What a dephospho-CoA kinase surface asks of a small helical binder

The most distinctive feature of this site is a phenylalanine that lies on the surface of a helix, where a binder can cover it. It belongs to dephospho-CoA kinase from an Actinomycetes bacterium, the enzyme that completes coenzyme A synthesis. The binder is a minibinder of 68 residues, built mostly from helices. All the structures and binding effects described here are computed predictions; none has been measured.

Target sequence: MQYPTSNIRFFWYLIYMYIVGLTGPIAAGKTTVAERLKEKGAIVISADRIGHDLFHKKEIKEKIKKEFGEEVFEDDHVDRKKLAKRAFESRESLDELNKIMWPPITKVIDEELKLYSQKLPSNELIILDAALLLDAGLDKSTNMLVAVTSEREKQLERLMAKNYSKEQAGTRMKMQTPKNELLEQSDYTIENNSSLNSLNNEIEKLWHFIKKHGTS
Starting binder sequence: MSELQKQIMALMRKNGFNLRELLMKFAPKIKTGKDVEEFVKKYGTDFSPEEKEILTEFLKKVREEAQQ

Structure prediction before any mutation:
């Protein structure tokens, strides 16, 4: 496997590779949708996982330390909870974190797309899984945009079950792309307000929609 | 992803006459600059001049890649 790769046929492969952007607010169920699509054979590229891996890079740590201080570190490692708490104190601090993280995340995504373009048979499905997909402009790299949404009460419920305070959950939800903007920009929407079985049925419908419009 | 790559992705996403399916069928048959011109003339009739240029530049790149 060559990495990084010089794929002389990358424009050629854009015809045959199908990229679905998967986005949605915190605690709406995006992770479950991504996992089910992966089980069906899709390749998932997760921006969250890429970001997590990047926190181990010396140059990323130095930028985070310069902007947010030593208090967001534990034993020379980025403490993700402490960093998130500091970043979400204001729109300005969140923007500074995003300025540090989105350029290298985007670069890794591009590198992985190039790698898959060399390895995949034709008609392969790629899921670009990113909660801040629109904010990062990654929607412009996709053939189809899918949003997973839910009611505010359900998001709050799920966050508090994960030990967020009501205040922490509210702050996180306010910093996200507004629901109406997600709905307006998306080609397909899953509303996840009910049971897991209901969500699985919606995922089956999504899968057939993708297959009808993308990989047939 | 380059700007041209993003532009062609947007063009394939937008249209309702299945540009992607046409490209899958006919891109292997595009061998010359004349083939590019004929494709754009035949299948790009509903595109703006800017969209036709995007498609033309994309097909030139696809042709160049196929020749290597």

That phenylalanine is the target's F11, and its neighbors F10 and W12 are aromatic too. In the starting model, the binder's L4, F58, K61 and V62 all touch F11. Farther along, the target becomes more polar, with D110 on one helix, S141, T142 and N143 in a loop, and D187 in another. The binder's R13 reaches D187 with a salt bridge. This starting binder is the first template, the design against which each mutant is compared.

Evaluate E65A together with Q68R: better binder, worse binder, or equivalent?

Result: Worse binder, by prediction. The template is unchanged. E65 sits on the binder's last helix. Its side chain hydrogen-bonds to the backbone of the target's F10, F11 and W12, while its own backbone bonds to R9. Alanine has no side-chain group that could make such bonds, which probably hurts. Q68, near the chain's end, has no steady contact in the template. The mutant's new contacts are not modelled reliably, and the two mutations are not separated.

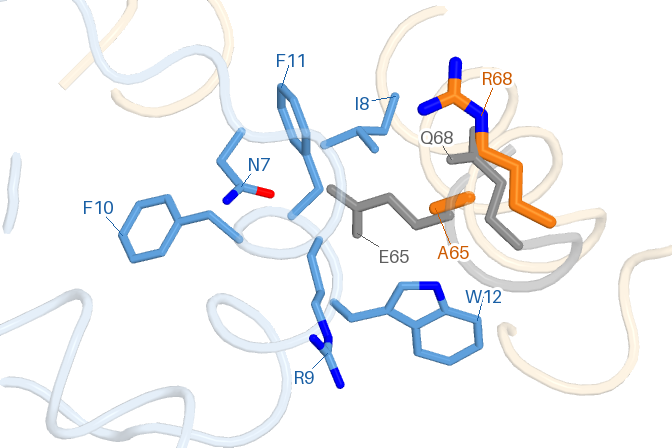
E65A and Q68R beside the target's N7, I8, R9, F10, F11 and W12, with the old side chains in gray, the new ones in orange and the target's residues in blue. Only one of the repeated predictions is pictured each time, with dashes for its possible hydrogen bonds; a bond that most other predictions lack is treated as absent in the text.

Rate M12V plus K61Y as a modification to the binder's binding.

Result: Harmful, most likely, and the predicted loss is large. The template stays as it was. K61, on the last helix, lies against the target's F11. M12, on the first helix, only grazes L14 and N143. A tyrosine might seem a natural partner for a phenylalanine, yet the model gives no dependable contacts for either new side chain. The contacts therefore cannot explain the loss or divide it between the two mutations.

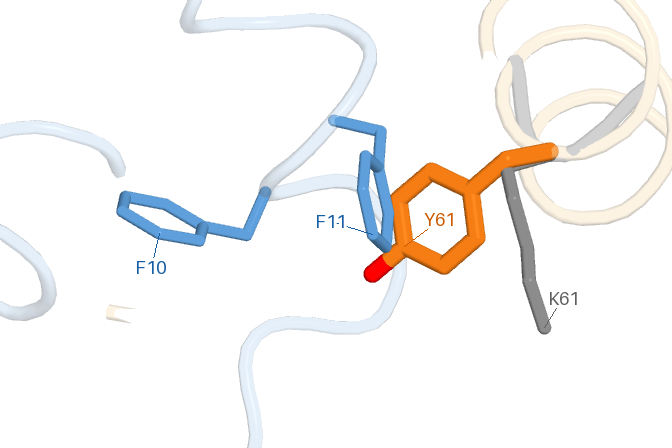
K61Y near the target's F10 and F11, with the mutant laid onto the earlier design's position.

For my report I need a short answer, if you would be so kind: what is the expected effect of M9L on binding?

Result: Expected to enhance binding. M9L is carried forward into the template. Position 9 is on the first helix, facing the target's loop. Methionine touches L14, T142 and N143; leucine keeps L14 and meets S141 instead. Elsewhere, the binder's V62 gains contact with I15. Leucine is nonpolar and less flexible than methionine, so it may give up less freedom on binding.

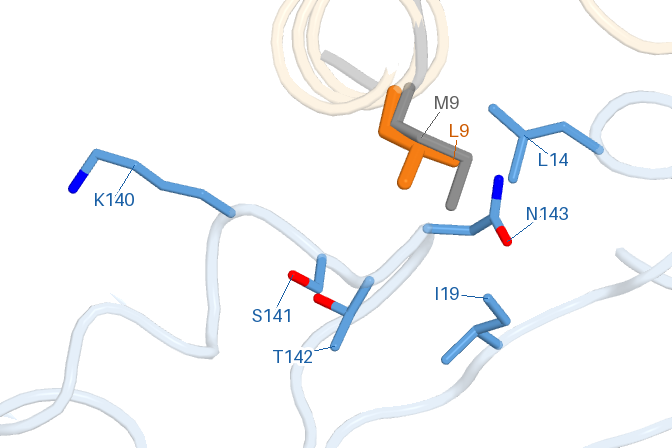
M9L beside the target's L14, I19, K140, S141, T142 and N143.

We would like to know, if possible, whether the variant with Q5R, F17M, E21Q and F58L should be considered a downgrade from the template.

Result: Yes, a predicted downgrade, so none of the four is kept. Q5, on the first helix, touches the target's F10, F11 and L14. Arginine keeps only F10, though it gains a hydrogen bond to the backbone of N143. In the loop after that helix, F17 leaves Y18, F209 and H213, and its methionine replacement has just a faint contact with S122. F58L keeps F11 but loses I15, perhaps because leucine is smaller than phenylalanine. E21 had only a slight contact with S216, which glutamine does not hold. The binder's M1 and K6 also lose their polar-side contacts, and no single mutation can be blamed.

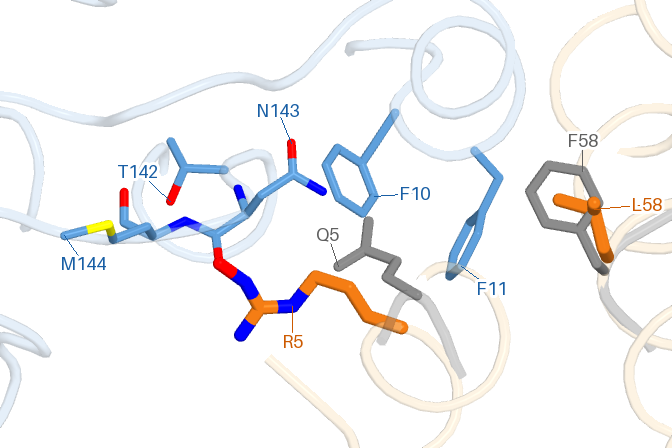
Q5R and F58L near the target's F10, F11, T142, N143 and M144, with the old binder laid onto the new position.

Evaluate Q5W with N15S: better binder, worse binder, or equivalent?

Result: Better binder, by prediction. Both mutations join M9L in the template. W5 keeps the target's F10, F11 and L14 and adds D110, L113 and S141. A large aromatic side chain can cover more nonpolar surface than glutamine, which may help. S15 has no steady target contact, and neither did N15. Around them, the binder's K6 forms a salt bridge with D110 and R20 bonds to the backbone of M17, but M1 lets go of D110 and S141, and E3 brings its negative charge close to D110. The pair shares the credit for now.

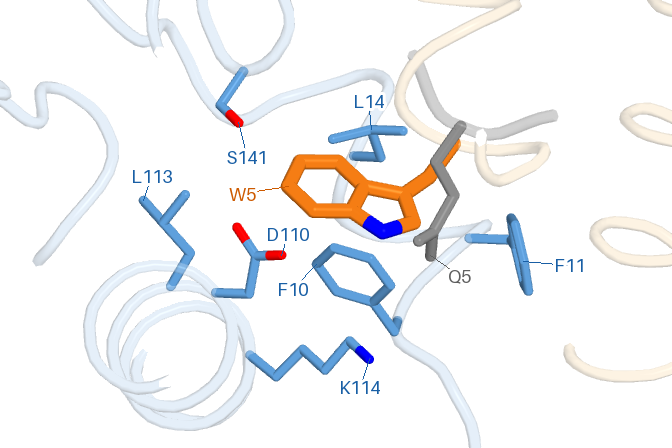
Q5W beside the target's F10, F11, L14, D110, L113, K114 and S141.

Rate K61A as a modification to the binder's binding.

Result: Harmful, most likely. The template keeps its lysine. This mutant changes position 61 alone. Alanine still touches the target's F11, as lysine does, so the list of contacts does not show the loss directly. Lysine's chain is long and flexible, and a likely reason is that alanine's single methyl group covers less of the phenylalanine.

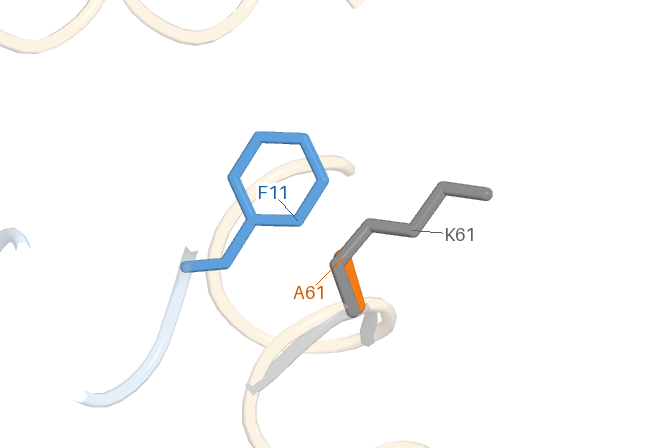
K61A beside the target's F11.

For my report I need a short answer, please: what is the expected effect on binding of L4W, K6L, F17G and G33D together?

Result: Expected to enhance binding. All four enter the template, alongside M9L, Q5W and N15S. Position 4 stays on the target's F11, now with a tryptophan. At position 6, the salt bridge with D110 is given up; L6 touches T106, and its backbone bonds to S141. G17 loses the contact with Y18, while position 33, on the third helix, has no steady contact before or after. The binder's W5 moves from F10 and F11 toward I19 and hydrogen-bonds to the backbone of T106. More nonpolar surface at positions 4 and 6 may contribute, but the four mutations are not separated.

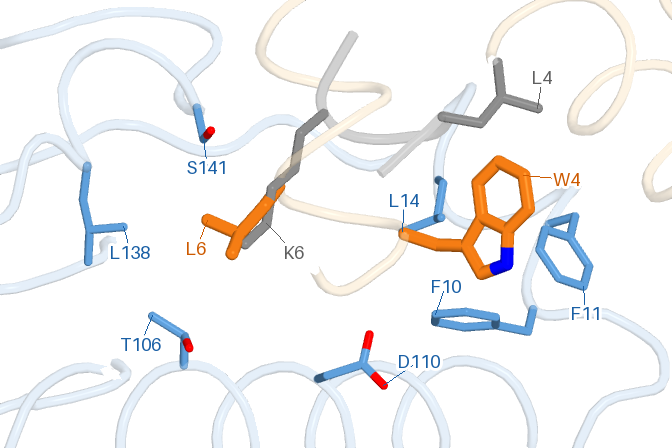
L4W and K6L near the target's F10, F11, L14, T106, D110, L138 and S141.

We would like to know, if possible, whether the R13N mutant should be considered a downgrade from the template.

Result: Yes, a downgrade, and a large one by prediction. R13 stays. From the first helix, it forms a salt bridge with the target's D187, bonds to the backbone of D139 and N143, and lies against K140. Asparagine finds other hydrogen bonds, to the backbone of K140 and T142 and to N143 itself. It is uncharged, however, and cannot replace the salt bridge, which is the likeliest reason for the loss. W5 also leaves I19 and the T106 backbone.

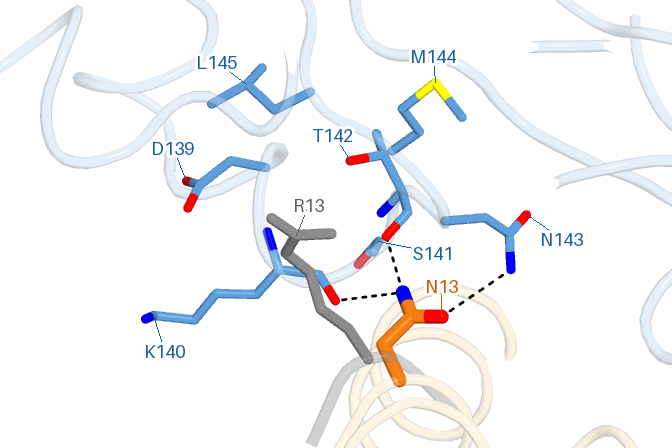
R13N beside the target's D139, K140, S141, T142, N143, M144 and L145.

Evaluate A10N: better binder, worse binder, or equivalent?

Result: Worse binder, by a wide predicted margin. The template keeps A10. This first-helix alanine makes only slight contact with the target's K140 and S141, and asparagine does little more, touching K140 and T142. The larger changes are nearby: W4 loses F11, while W5 returns to F10 and F11 and gives up I19 and the T106 backbone. Asparagine is bigger and more polar than alanine, so it may disturb how the helix settles here.

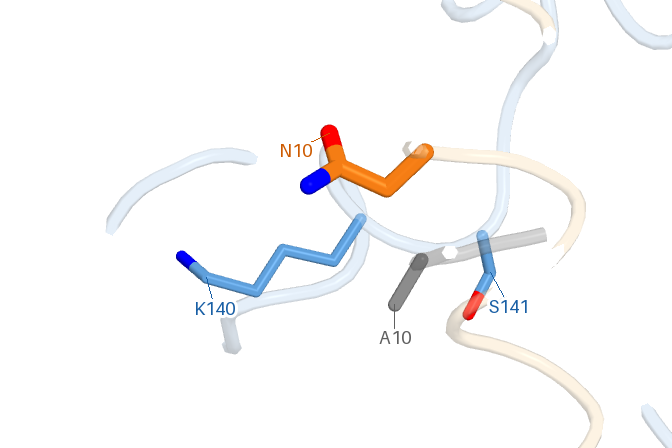
A10N beside the target's K140 and S141.

Rate L6Y combined with L9M as a modification to the binder's binding.

Result: Harmful, most likely, with a large predicted loss. Neither mutation is kept. Y6 holds on to the target's S141 but loses T106 and the backbone hydrogen bond. M9 touches I19 and S141, where L9 touches S141 and T142. W5 loses both I19 and T106 and meets F10 instead. Tyrosine's extra bulk may be what displaces it, though this pair alone cannot say which mutation matters more.

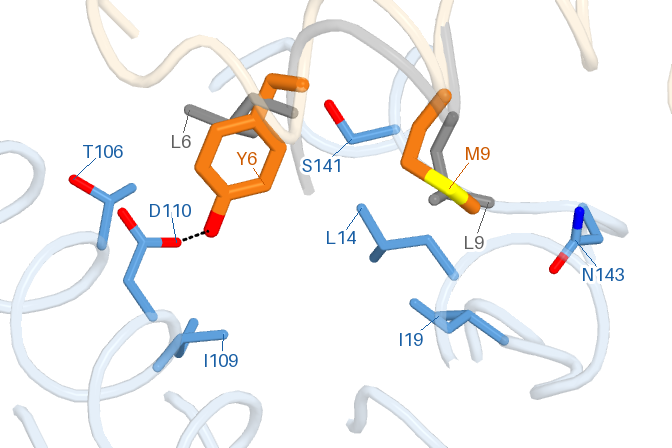
L6Y and L9M near the target's L14, I19, T106, I109, D110, S141 and N143.

For my report I need a short answer, if you would be so kind: what is the expected effect of W4L plus W5Q on binding?

Result: Expected to diminish binding. Both tryptophans remain in the template. L4 still touches the target's F11. At position 5 the change is greater: tryptophan's contacts with I19, T106, I109, D110, L113 and L128 give way to glutamine's with F11 and L14. L6 also loses T106 and its backbone bond to S141. Glutamine is smaller and more polar, so it probably suits the nonpolar part of this surface less well, but the pair does not isolate it.

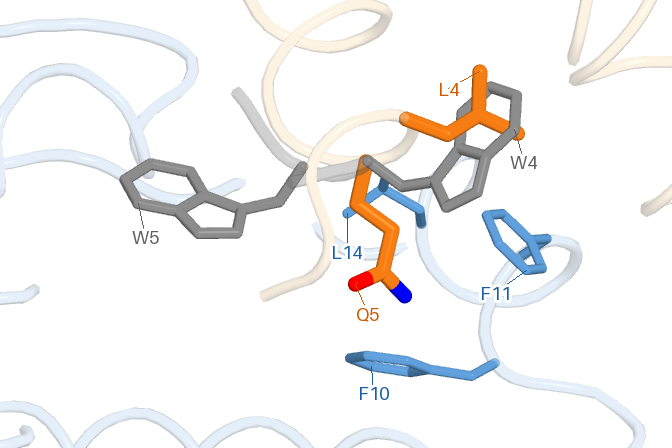
W4L and W5Q near the target's F10, F11 and L14, with the old binder laid onto the new position.

We would like to know, if possible, whether the variant with E3Q, L6F, L9F and Q68T should be considered a downgrade from the template.

Result: Yes, a predicted downgrade. The template is unchanged. Q3 stays near the target's K107 and D110 but loses E3's hydrogen bond to T106. F6 keeps the backbone bond to S141 and trades T106 for L138. F9 reaches L14, M17, I19, S141 and N143, a wider set than leucine's. T68 loses I8 and has only a trace of contact with S6. Wider contact at position 9 thus does not guarantee a better prediction, and the cause of the loss stays open among the four.

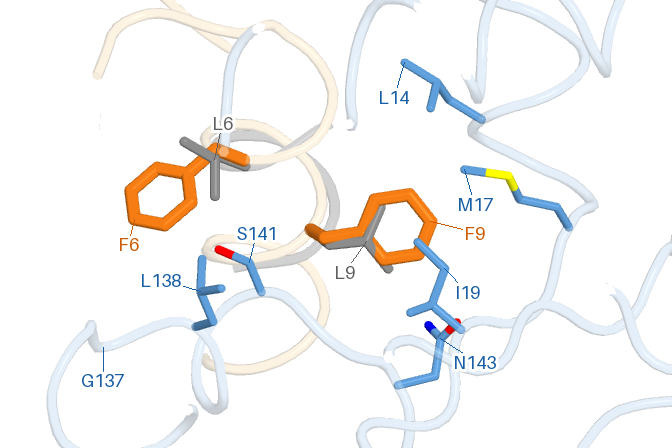
L6F and L9F near the target's L14, M17, I19, G137, L138, S141 and N143.

Evaluate V62W: better binder, worse binder, or equivalent?

Result: Worse binder, and by a large predicted margin. V62 stays. On the last helix, this valine touches the target's F11, W12 and I15. The tryptophan's contacts are not modelled reliably, so they cannot show what goes wrong. Size is the plainest suspect: tryptophan is much larger than valine and may not fit in the same space.

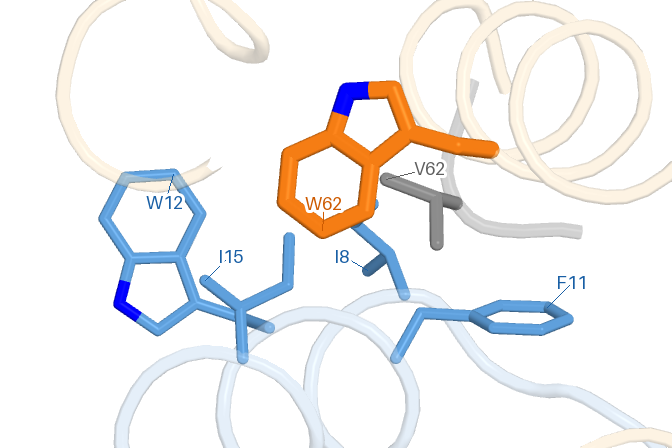
V62W beside the target's I8, F11, W12 and I15.

Rate L6Y, this time on its own, as a modification to the binder's binding.

Result: Harmful, most likely, and strongly so. The template keeps L6. Tyrosine gains a hydrogen bond to the target's D110 and touches F10, L14, L113 and S141. It loses T106 and the backbone bond to S141, while W5 again gives up I19 and the T106 backbone. The mutation is therefore predicted to be harmful even without L9M. Its bulk probably crowds W5, and the new hydrogen bond does not make up for that.

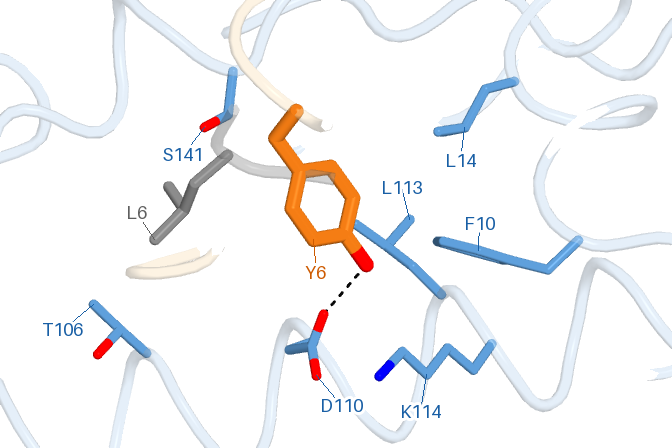
L6Y beside the target's F10, L14, T106, D110, L113, K114 and S141.

For my report I need a short answer, please: what is the expected effect of W5Q alone on binding?

Result: Expected to diminish binding, by a large amount. W5 remains. Glutamine touches only the target's F10 and L14, and the whole binder shifts in the model. L6 loses T106 and S141, and E3 loses D110. Losing a large aromatic side chain is the likely cause. This isolates position 5 and supports tryptophan there. The contacts do not explain why the loss looks larger here than when W4L came along.

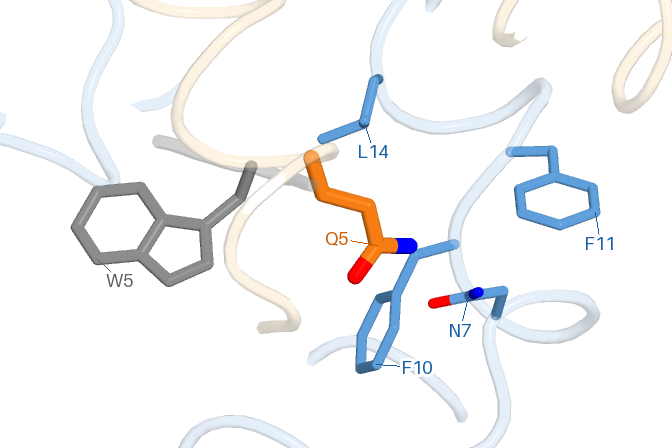
W5Q near the target's N7, F10, F11 and L14, with the old binder laid onto the new position.

We would like to know, if possible, whether the K61V mutant should be considered a downgrade from the template.

Result: Yes, a downgrade, and a large one by prediction. Lysine stays at position 61. Valine still touches the target's F11, but, like alanine, it lacks lysine's long chain and probably covers the ring less well. W5 also moves, giving up I19 and T106 for F10, L14 and a hydrogen bond to D110. Why valine is predicted to lose so much is not clear from the contacts.

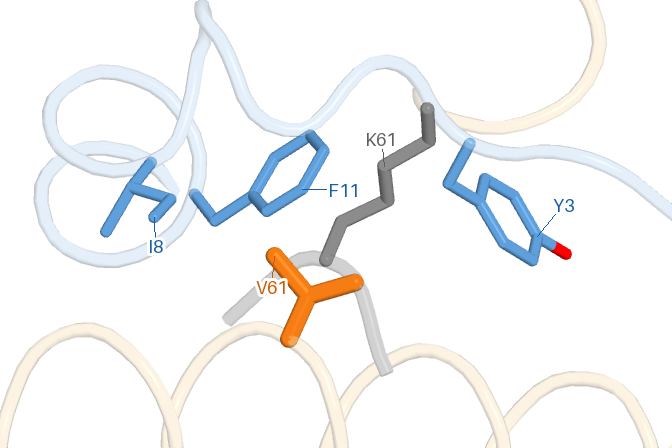
K61V beside the target's Y3, I8 and F11.

The overall best design is therefore the template carrying L4W, Q5W, K6L, M9L, N15S, F17G and G33D, predicted to bind far better than the starting binder.

Final binder sequence: MSEWWLQILALMRKSGGNLRELLMKFAPKIKTDKDVEEFVKKYGTDFSPEEKEILTEFLKKVREEAQQ

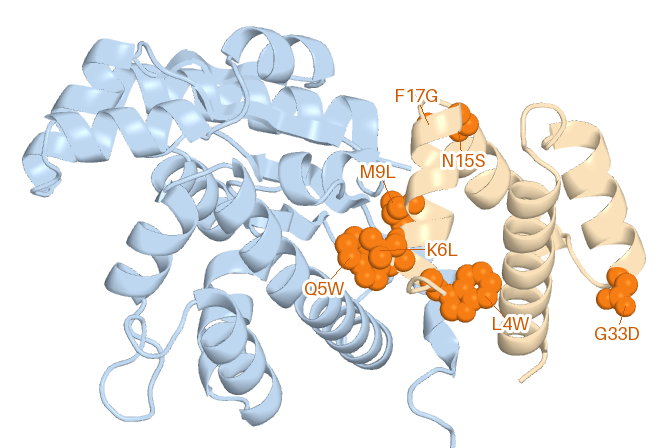
The whole final complex, with the target in pale blue, the binder in pale orange and the side chains that differ from the start shown as orange spheres.

What does this target want from a binder? Around its F11, the predictions favor nonpolar cover from W4, F58 and V62, with a long lysine at position 61. Alanine and valine both do worse at 61, and tyrosine does too in a pair. Position 62 should stay small, since tryptophan is predicted to be very harmful. E65 looks worth keeping for its bonds to the backbone of F10, F11 and W12, although its loss was tested only alongside Q68R.

Near T106 and D110, the clearest preference is for tryptophan at position 5, reaching I19, L113 and L128 as well. Leucine suits position 6 beside it; tyrosine is harmful there, and phenylalanine appears only in a losing group. Leucine is also favored over methionine at position 9, while phenylalanine there remains unresolved. Along the polar loop, the predictions favor an arginine at position 13 that can pair with D187, and a small alanine at position 10. What to avoid is bulk beside W5 or at position 62, a short side chain at 61, and an uncharged substitute for R13, even one that makes new hydrogen bonds.